# Designing a minibinder against a Halobacteriales acyl-CoA thioesterase

How can a small protein grip a surface that is partly greasy, partly charged and partly bare backbone? This site on an acyl-CoA thioesterase from Halobacteriales combines an exposed strand bearing charged side chains with a helix presenting two methionines and a histidine. All structures and binding outcomes here are computed, and none are measured.

Target sequence: MPTLLDSKAESRRLVLPAQANAIRTAHGGNVLKWMEQTGSMSAMHFCSGEVITAGFDRSRFHNPIPEGDIALIDAYVYEVGTSSMTIRVRCFHENHKTGERSLTSDAKMVSVAVDEDGQSVDVPDLSVETEAGKRLQDEALNAEN

Starting binder, 63 residues: MNYEESFLLVVEYDSKTDEDVATLYDDKGNAVFQERFKPEEDMLKVVRRILKRKKEYIKKLNQ

Predicted complex (target, then binder):
Amino acid sequence: MPTLLDSKAESRRLVLPAQANAIRTAHGGNVLKWMEQTGSMSAMHFCSGEVITAGFDRSRFHNPIPEGDIALIDAYVYEVGTSSMTIRVRCFHENHKTGERSLTSDAKMVSVAVDEDGQSVDVPDLSVETEAGKRLQDEALNAEN
Amino acid sequence: MNYEESFLLVVEYDSKTDEDVATLYDDKGNAVFQERFKPEEDMLKVVRRILKRKKEYIKKLNQ
């Protein structure tokens, strides 16, 4: 039975000129893409299979990430249904000189496990055994509200 | 605790080589599987390969 912590996935992206807008901050479309990809990584890791995105609801925070700094993205599965996984996806700005991090975006993503024909398949039950896992689950549930 | 099968999946950009690097780390921080790929490649396709290798690796450990 996979745990919330077993589902964790990370992505670290240096914001390149081609990924930045006219004011030299990460283009919002690239941040959304990176967040969706990282959420899909988490879901694939949890279910050991293929997934499709069924929903993506990004809560506010529009703190820009400057070109040359890092978009740090993490994701984890905190709820499951029969074939669905609910994933918290966070994006942080990491200053490349100081390493300081601030949350820039927080999202709820829903993925569905599918077979090679695109039909839904069952996912494992979610286990939340450690205090760290319980804390992260509680944070994700609170962020939904 | 004997949970050595916890893994962390990470994708990061390597600016020195202009490549992305997908890594599966074990719970001790060792890179178990790693694949470099061009940023224009489909990241989830690479992740799928790494997770298939993880599944095969786990299966061998259970034999």
């Amino acid at each position: 039975m996979p745990t919330l912590l077993d589902s964790k996935a990370e992505s670290r992206r240096l914001v390149l000129p081609a990924q930045a807008n006219a004011i030299r901050t990460a283009h919002g479309g690239n941040v959304l893409k990176w967040m969706e990809q990282t959420g899909s990584m988490s879901a694939m890791h949890f279910c050991s299979g293929e997934v499709i995105t069924a929903g993506f609801d990004r809560s506010r925070f529009h703190n820009p990430i400057p070109e040359g700094d890092i978009a740090l993205i993490d994701a984890y599965v905190y709820e499951v249904g029969t074939s669905s996984m609910t994933i918290r996806v966070r994006c942080f700005h990491e200053n490349h000189k100081t390493g300081e991090r601030s949350l820039t975006s927080d999202a709820k993503m829903v993925s569905v496990a599918v077979d090679e024909d695109g039909q839904s398949v069952d996912v494992p039950d979610l286990s939340v055994e450690t205090e760290a896992g319980k804390r992260l689950q509680d944070e994700a549930l609170n962020a939904e509200n | 605790m004997n949970y050595e099968e916890s893994f962390l999946l990470v994708v990061e950009y390597d600016s020195k080589t202009d490549e992305d690097v997908a890594t599966l780390y074990d719970d001790k921080g060792n890179a178990v599987f790693q694949e470099r790929f061009k940023p224009e490649e489909d990241m989830l396709k690479v992740v799928r390969r790494i997770l298939k290798r993880k599944k095969e690796y786990i299966k061998k450990l259970n034999q």

In the starting model, the binder's first strand pairs with the target's strand at Glu10 and Arg12, while the binder's helix lies against the target's helix. Each step makes substitutions in the best design so far and is judged against it.

## Step 1: L51M

Problem: Binder Leu51, in the helix, packs against target Met44 and His45. Were the binder to carry L51M, how would it fare?

Solution: Likely worse, so the starting design stays. Methionine keeps target His45 but loses Met44, and two other binder contacts lapse. Branched leucine may fill this spot better than a flexible, unbranched chain.

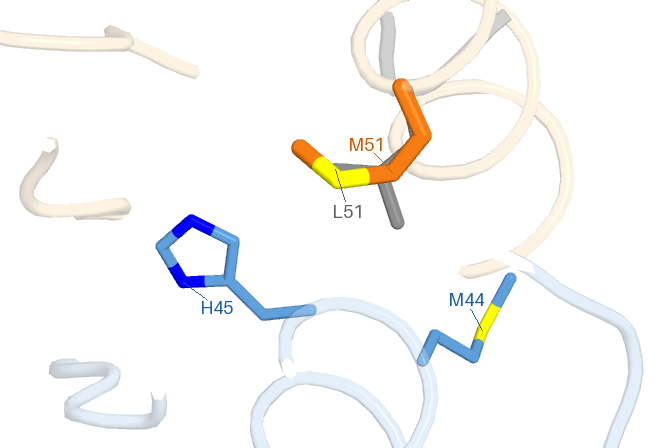
L51M beside target Met44 and His45, with the old side chain gray, the new one orange and target residues blue. The close-ups each come from a single predicted structure, whose polar contacts are dashed; the text follows the consensus of the predictions, so the two can differ.

## Step 2: Y3T, L8M, L9Q, K55E

Problem: On the binder's first strand, Leu8 rests on target Lys8 and Glu10, while Leu9 pairs with Glu10 and touches Met41. Binder loop residue Tyr3 has no steady contact, and helical Lys55 grazes target Ser48. How do Y3T, L8M, L9Q and K55E together affect binding?

Solution: The variant probably underperforms by a wide margin and is dropped. The model cannot place it reliably. Polar glutamine beside target Met41 is a suspect, but this step isolates nothing.

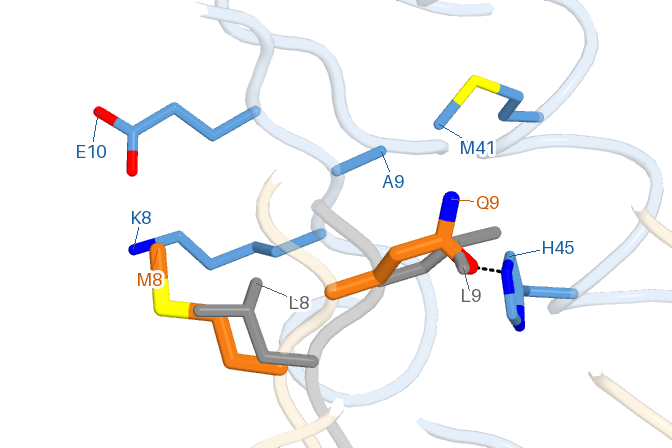
L9Q and L8M near target Lys8, Glu10 and Met41.

## Step 3: L44F

Problem: Binder Leu44, in the helix, touches target Ser40. If we introduce L44F, does binding go down?

Solution: No, it is predicted to go up, and L44F is carried forward. The ring reaches target Gln37, Ser40 and Met44, although binder Val47 loses target Met41. A broad aromatic face probably covers more of this helix, and it pairs well with methionine.

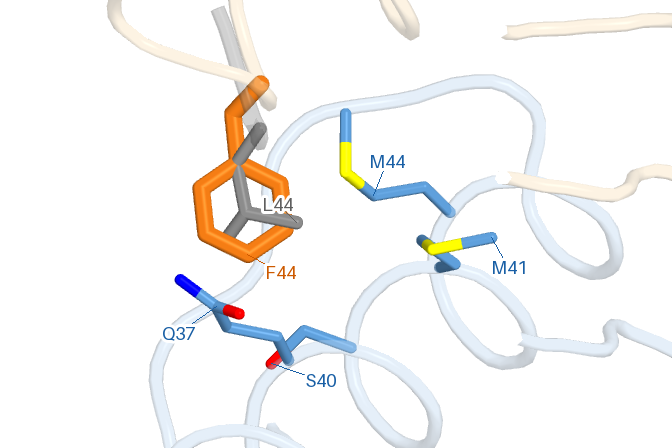
L44F with target Gln37, Ser40, Met41 and Met44.

## Step 4: F44D

Problem: Binder Phe44 now spans target Gln37, Ser40 and Met44. Suppose someone claims that F44D makes a better binder. Do you agree?

Solution: Disagree; it is predicted to bind far worse, and Phe44 stays. No dependable binding geometry emerges. Aspartate presumably gives up the ring's coverage and brings a charge that is costly to bury.

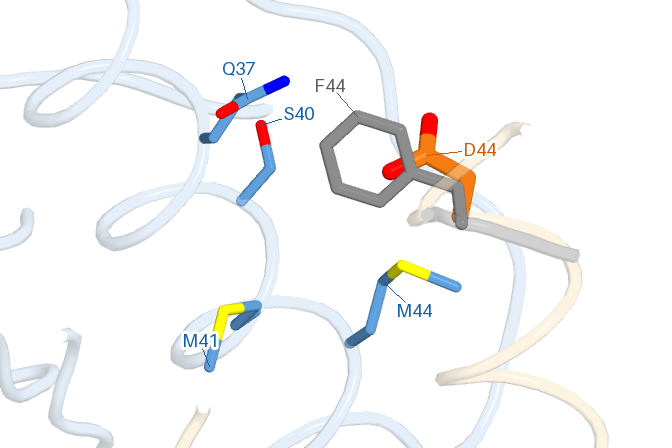
F44D with target Gln37, Ser40 and Met44.

## Step 5: F44S

Problem: With F44S replacing that same ring on target Gln37, Ser40 and Met44, how would the binder fare?

Solution: Likely far worse, so Phe44 remains. Serine only brushes target Met44 and Glu50, and binder Arg48 stops packing on Glu50. Since a neutral residue also suffers, the position appears to need nonpolar bulk.

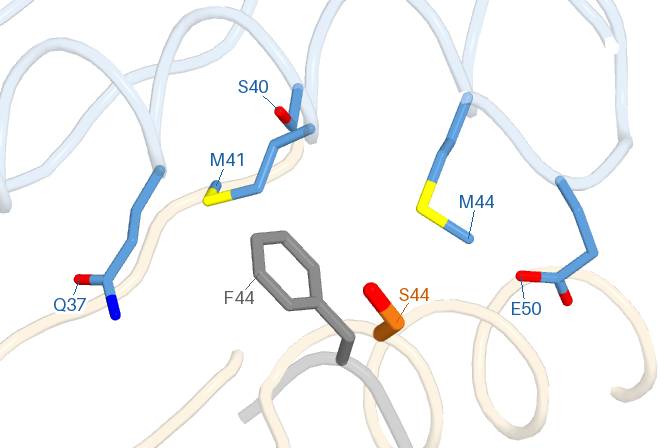
F44S with target Gln37, Ser40, Met44 and Glu50.

## Step 6: S6P

Problem: Binder Ser6, in a loop before the first strand, now only grazes target Asp6. What effect does S6P have?

Solution: It probably outperforms the best design so far, and is kept. Proline packs against target Leu5. Its ring offers a small nonpolar surface and may also steady the loop.

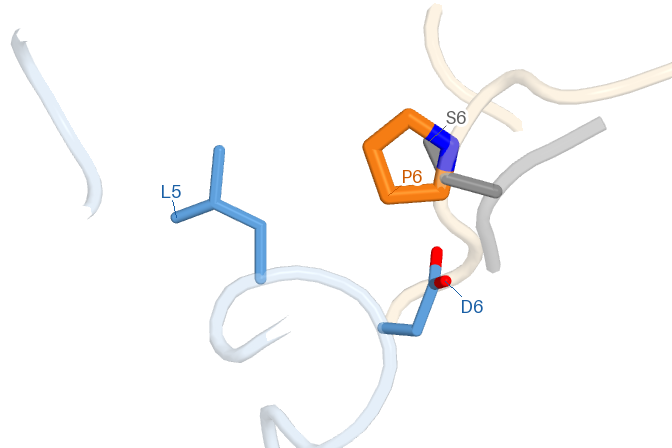
S6P beside target Leu5 and Asp6.

## Step 7: D20I

Problem: Binder Asp20, on the second strand, forms a salt bridge with target Arg13. Does D20I lower binding?

Solution: Yes, the predicted drop is large, and Asp20 stays. The variant has no trustworthy placement. Isoleucine cannot balance arginine's charge, which suggests that the salt bridge helps anchor the binder.

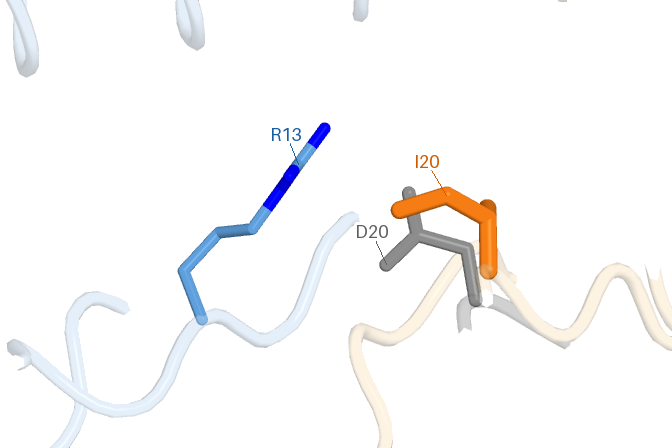
D20I beside target Arg13.

## Step 8: F7L, L8F, F44Y, L51E

Problem: Binder loop residue Phe7 skims several target residues, including His45, and binder Leu8 covers target Lys8, Ala9 and Glu10. Binder Phe44 and Leu51 lie along the target helix from Gln37 to His45. Is it fair to claim that F7L, L8F, F44Y and L51E improve binding?

Solution: No; the variant is predicted to bind far worse and is set aside. Binder Tyr44 hydrogen-bonds to target Glu36 and Ser40, while binder Glu51 and the Leu7 backbone bond to target His45. However, binder position 8 loses target Ala9 and Glu10, position 44 loses Gln37, and position 51 loses Met44. The new bonds apparently cannot repay the lost packing, though no single substitution can be blamed.

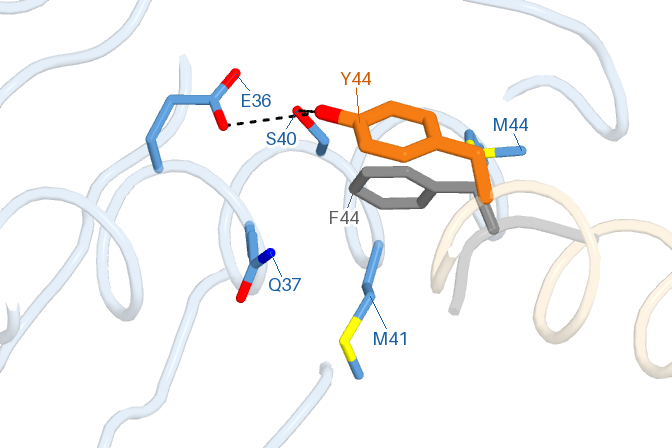
F44Y with target Glu36, Gln37, Ser40 and Met44.

## Step 9: E41D

Problem: Binder Glu41 sits in a loop with no steady target contact. How would a binder carrying E41D fare?

Solution: Likely on par with the best design so far, which is retained. Aspartate finds no lasting partner either, so shortening this acid seems to matter little.

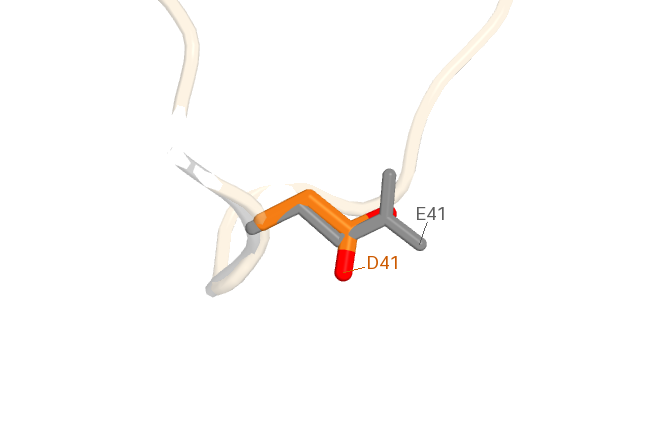
E41D, with no target residue close enough to draw.

## Step 10: L9Q

Problem: Binder Leu9 pairs its backbone with target Glu10 and lays its side chain on target Met41. What does L9Q do alone?

Solution: It probably underperforms badly, so Leu9 stays. The model finds no convincing complex. Glutamine could make the same backbone bond, so the likely trouble is a polar amide against methionine. This substitution may be enough to explain step 2.

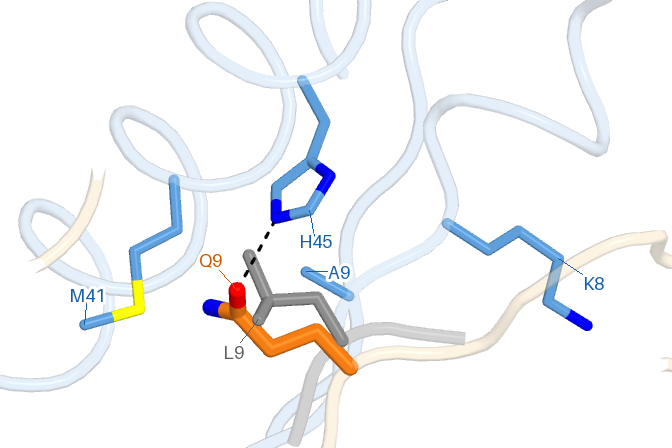
L9Q near target Lys8, Ala9, Met41 and His45.

## Step 11: K54L

Problem: Binder Lys54, in the helix, packs against target His45 and hydrogen-bonds to it. If we introduce K54L, does binding fall?

Solution: Yes, it is predicted to fall sharply, and Lys54 is retained. The variant cannot be positioned with confidence. Leucine is shorter and has no side-chain donor, so the lost hydrogen bond is a plausible cause.

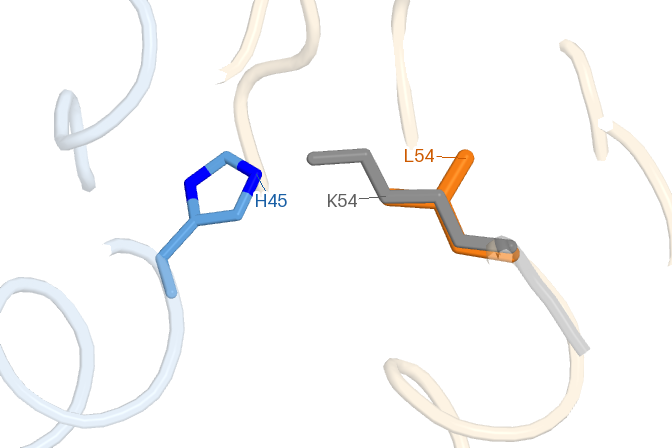
K54L beside target His45, with the variant laid onto the earlier design's pose.

## Step 12: S15P

Problem: Binder Ser15, in the loop after the first strand, just brushes target Leu14. Would you agree that S15P makes a better binder?

Solution: No; predicted binding is about equal, and Ser15 stays. Proline does pack on target Leu14, but the contacts do not explain why this brings no gain when S6P does.

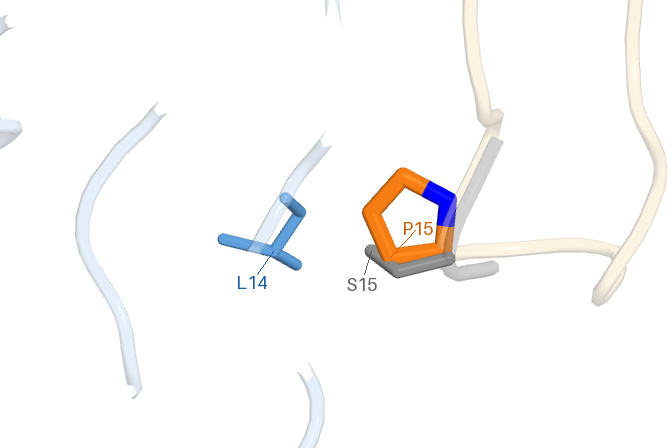
S15P beside target Leu14.

## Step 13: P6A, L8K, V32I, Q34E

Problem: Binder Pro6 touches target Leu5, and binder Leu8 covers target Lys8, Ala9 and Glu10. Binder Val32 and Gln34, on the third strand, lack steady contacts. How would P6A, L8K, V32I and Q34E fare together?

Solution: Likely far worse, so none is kept. Alanine still touches target Leu5, and the third-strand pair still makes no lasting contact. Binder Lys8 gains a salt bridge to target Glu10 but loses Ala9 and lies against the target's own Lys8. Lost packing, like charges or a looser loop could each contribute.

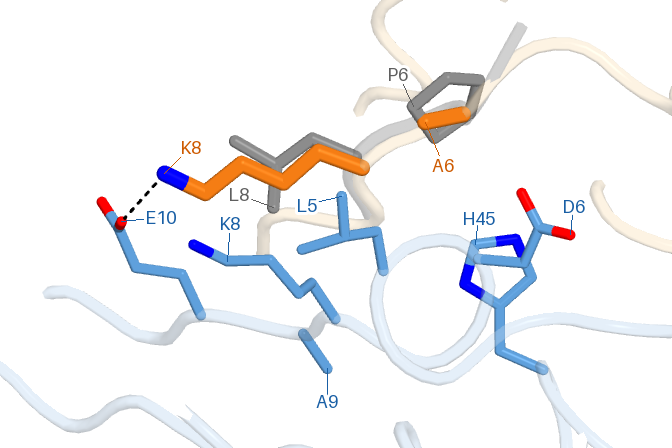
L8K and P6A near target Leu5, Lys8, Ala9 and Glu10.

## Step 14: E5Q, Y13I, F44V, R48K

Problem: Binder loop residue Glu5 grazes target Asp6. Binder Tyr13, on the first strand, pairs with target Arg12 and covers Leu14 and Leu16. In the binder's helix, Phe44 spans target Gln37, Ser40 and Met44, and Arg48 forms a salt bridge with target Glu50. How do E5Q, Y13I, F44V and R48K affect binding?

Solution: The variant probably underperforms severely and is discarded. No reliable arrangement is found. Shrinking position 44 fits the lesson of step 5, but the other substitutions may share responsibility.

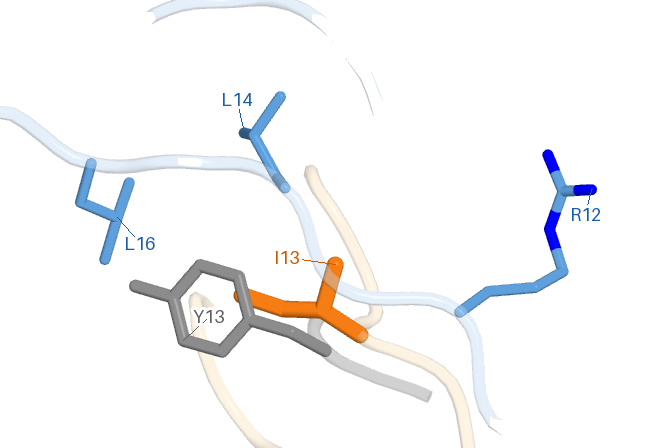
Y13I with target Arg12, Leu14 and Leu16.

## Step 15: K55R

Problem: Binder Lys55, in the helix, makes only glancing contact with target Ser48. Does K55R reduce binding?

Solution: No, it is expected to hold steady, and Lys55 stays. Arginine keeps the same charge and the same faint contact, so the target probably sees little difference.

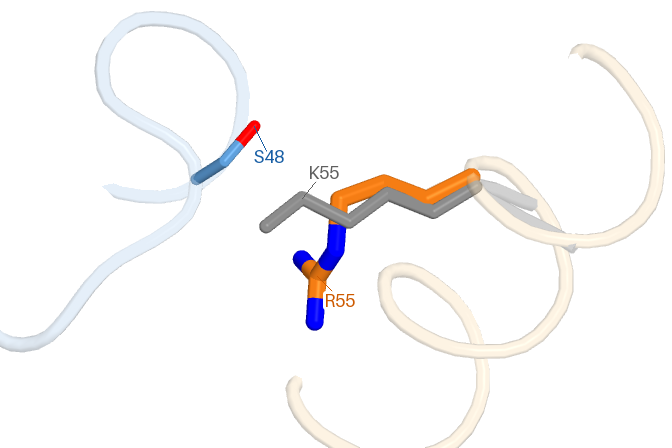
K55R beside target Ser48.

## Step 16: E4Q

Problem: Binder Glu4, in the opening loop, has no lasting target contact. Does the claim that E4Q binds better hold up?

Solution: No; it is predicted to be about equal and is not adopted. Glutamine merely skims target Asp6, suggesting that this charge is unimportant to the interface.

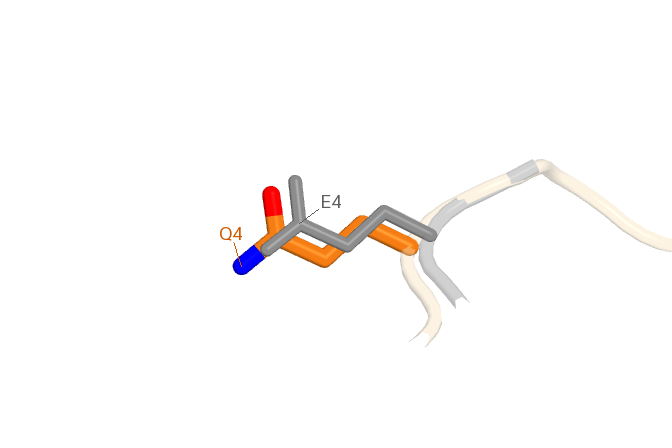
E4Q, with no target residue near enough to be shown.

## Step 17: L8V, E12K, Y13M, L24M

Problem: On the binder's first strand, Leu8 covers target Lys8 through Glu10, Glu12 rests on target Arg12, and Tyr13 covers target Leu14 and Leu16. Binder Leu24, on the second strand, grazes target His45. Were the binder to carry L8V, E12K, Y13M and L24M, how would it fare?

Solution: Likely far worse, so all are dropped. Binder Met24 packs on target His45, but Val8 hardly reaches the target, and Lys12 puts a positive charge near target Arg12. Binder Met13 keeps its backbone bond while trading the two leucines for target Arg13, which loses its salt bridge to binder Asp20. Repulsion and lost contacts plausibly combine.

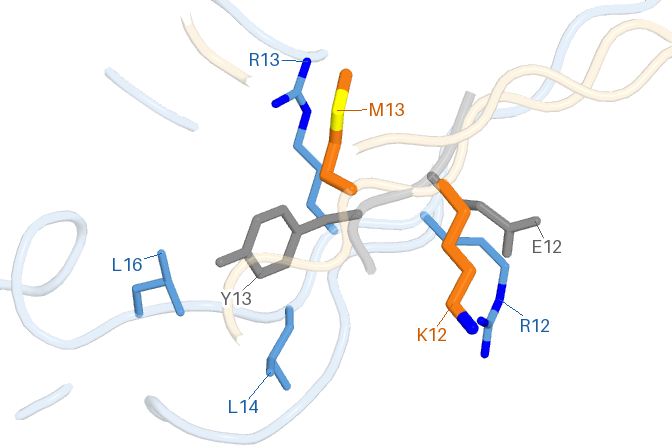
Y13M and E12K with target Arg12, Arg13, Leu14 and Leu16.

## Step 18: A22L, K28D, F33L, M43L

Problem: Binder Met43, in the helix, packs on target Gln37 and Met41. Binder Ala22 (second strand), Lys28 (loop) and Phe33 (third strand) have no steady target contacts. What is the effect of A22L, K28D, F33L and M43L?

Solution: The variant probably outperforms the best design so far, and all four are carried forward. Binder Leu43 keeps both contacts, Leu22 brushes target Met41, and Asp28 and Leu33 still lack steady partners. Binder Val11 gains target Ser11, while binder Lys54 stops packing on target His45. A snugger fit around target Met41 is possible, but no substitution can take the credit alone.

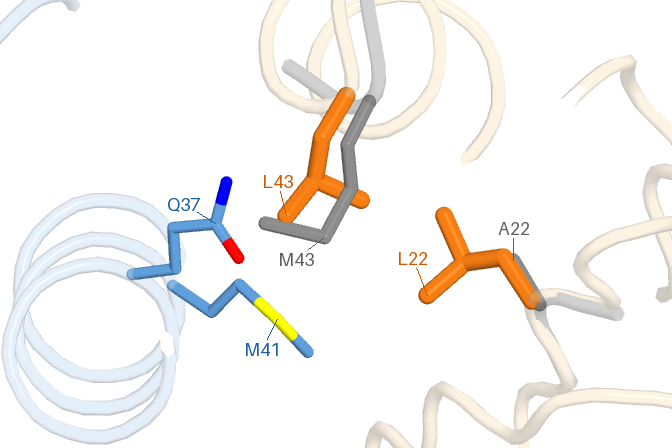
M43L and A22L with target Gln37 and Met41.

## Step 19: L43K

Problem: Binder Leu43 lies against target Gln37 and Met41. If we introduce L43K, does binding go down?

Solution: Yes, it is predicted to drop, so Leu43 stays. Lysine hydrogen-bonds to target Gln37 but leaves Met41 and approaches positively charged Arg13. Repulsion and lost nonpolar contact probably outweigh the new bond.

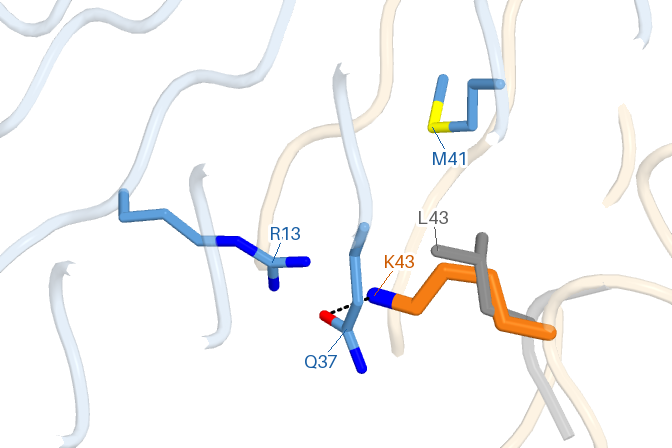
L43K with target Arg13, Gln37 and Met41.

## What this target wants from a binder

The best design overall comes from step 18 and carries S6P, A22L, K28D, F33L, M43L and L44F. It is predicted to bind far better than the starting design, with a confidently modelled interface.

Final sequence: MNYEEPFLLVVEYDSKTDEDVLTLYDDDGNAVLQERFKPEEDLFKVVRRILKRKKEYIKKLNQ

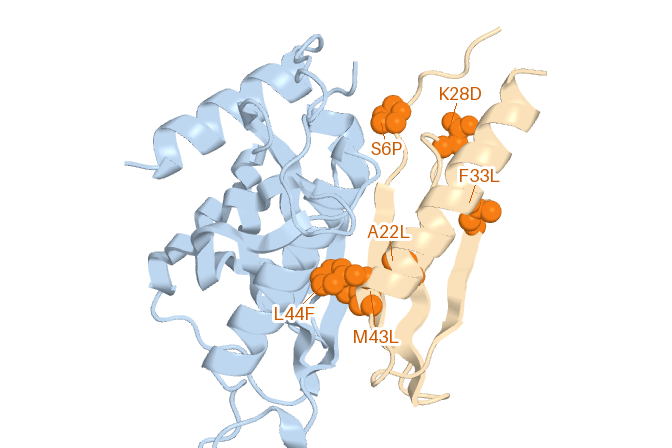
The whole final complex, with the target pale blue, the binder pale orange and side chains that differ from the start as orange spheres.

The predictions favor a binder strand whose Leu9, Val11 and Tyr13 pair with the target backbone at Glu10 and Arg12. Around target Met41 they favor nonpolar side chains at binder positions 9, 11 and 43. Along the target helix they favor a large hydrophobic residue at binder position 44, with phenylalanine the best of those tried, and leucine at 51, both reaching target Met44. Proline suits binder position 6, against target Leu5.

Polar contacts are favored at specific places: an acid at binder position 20 for target Arg13, and lysine at 54 for target His45. Binder Leu8, Tyr13 and Arg48 also carry contacts, although they are changed only in combination, so their preferences are less certain.

The predictions disfavor small or polar residues at binder position 44, polar or charged ones beside target Met41, and probably positive charges near target Arg12 and Arg13. Above all, they caution against giving up nonpolar packing to gain a hydrogen bond or salt bridge.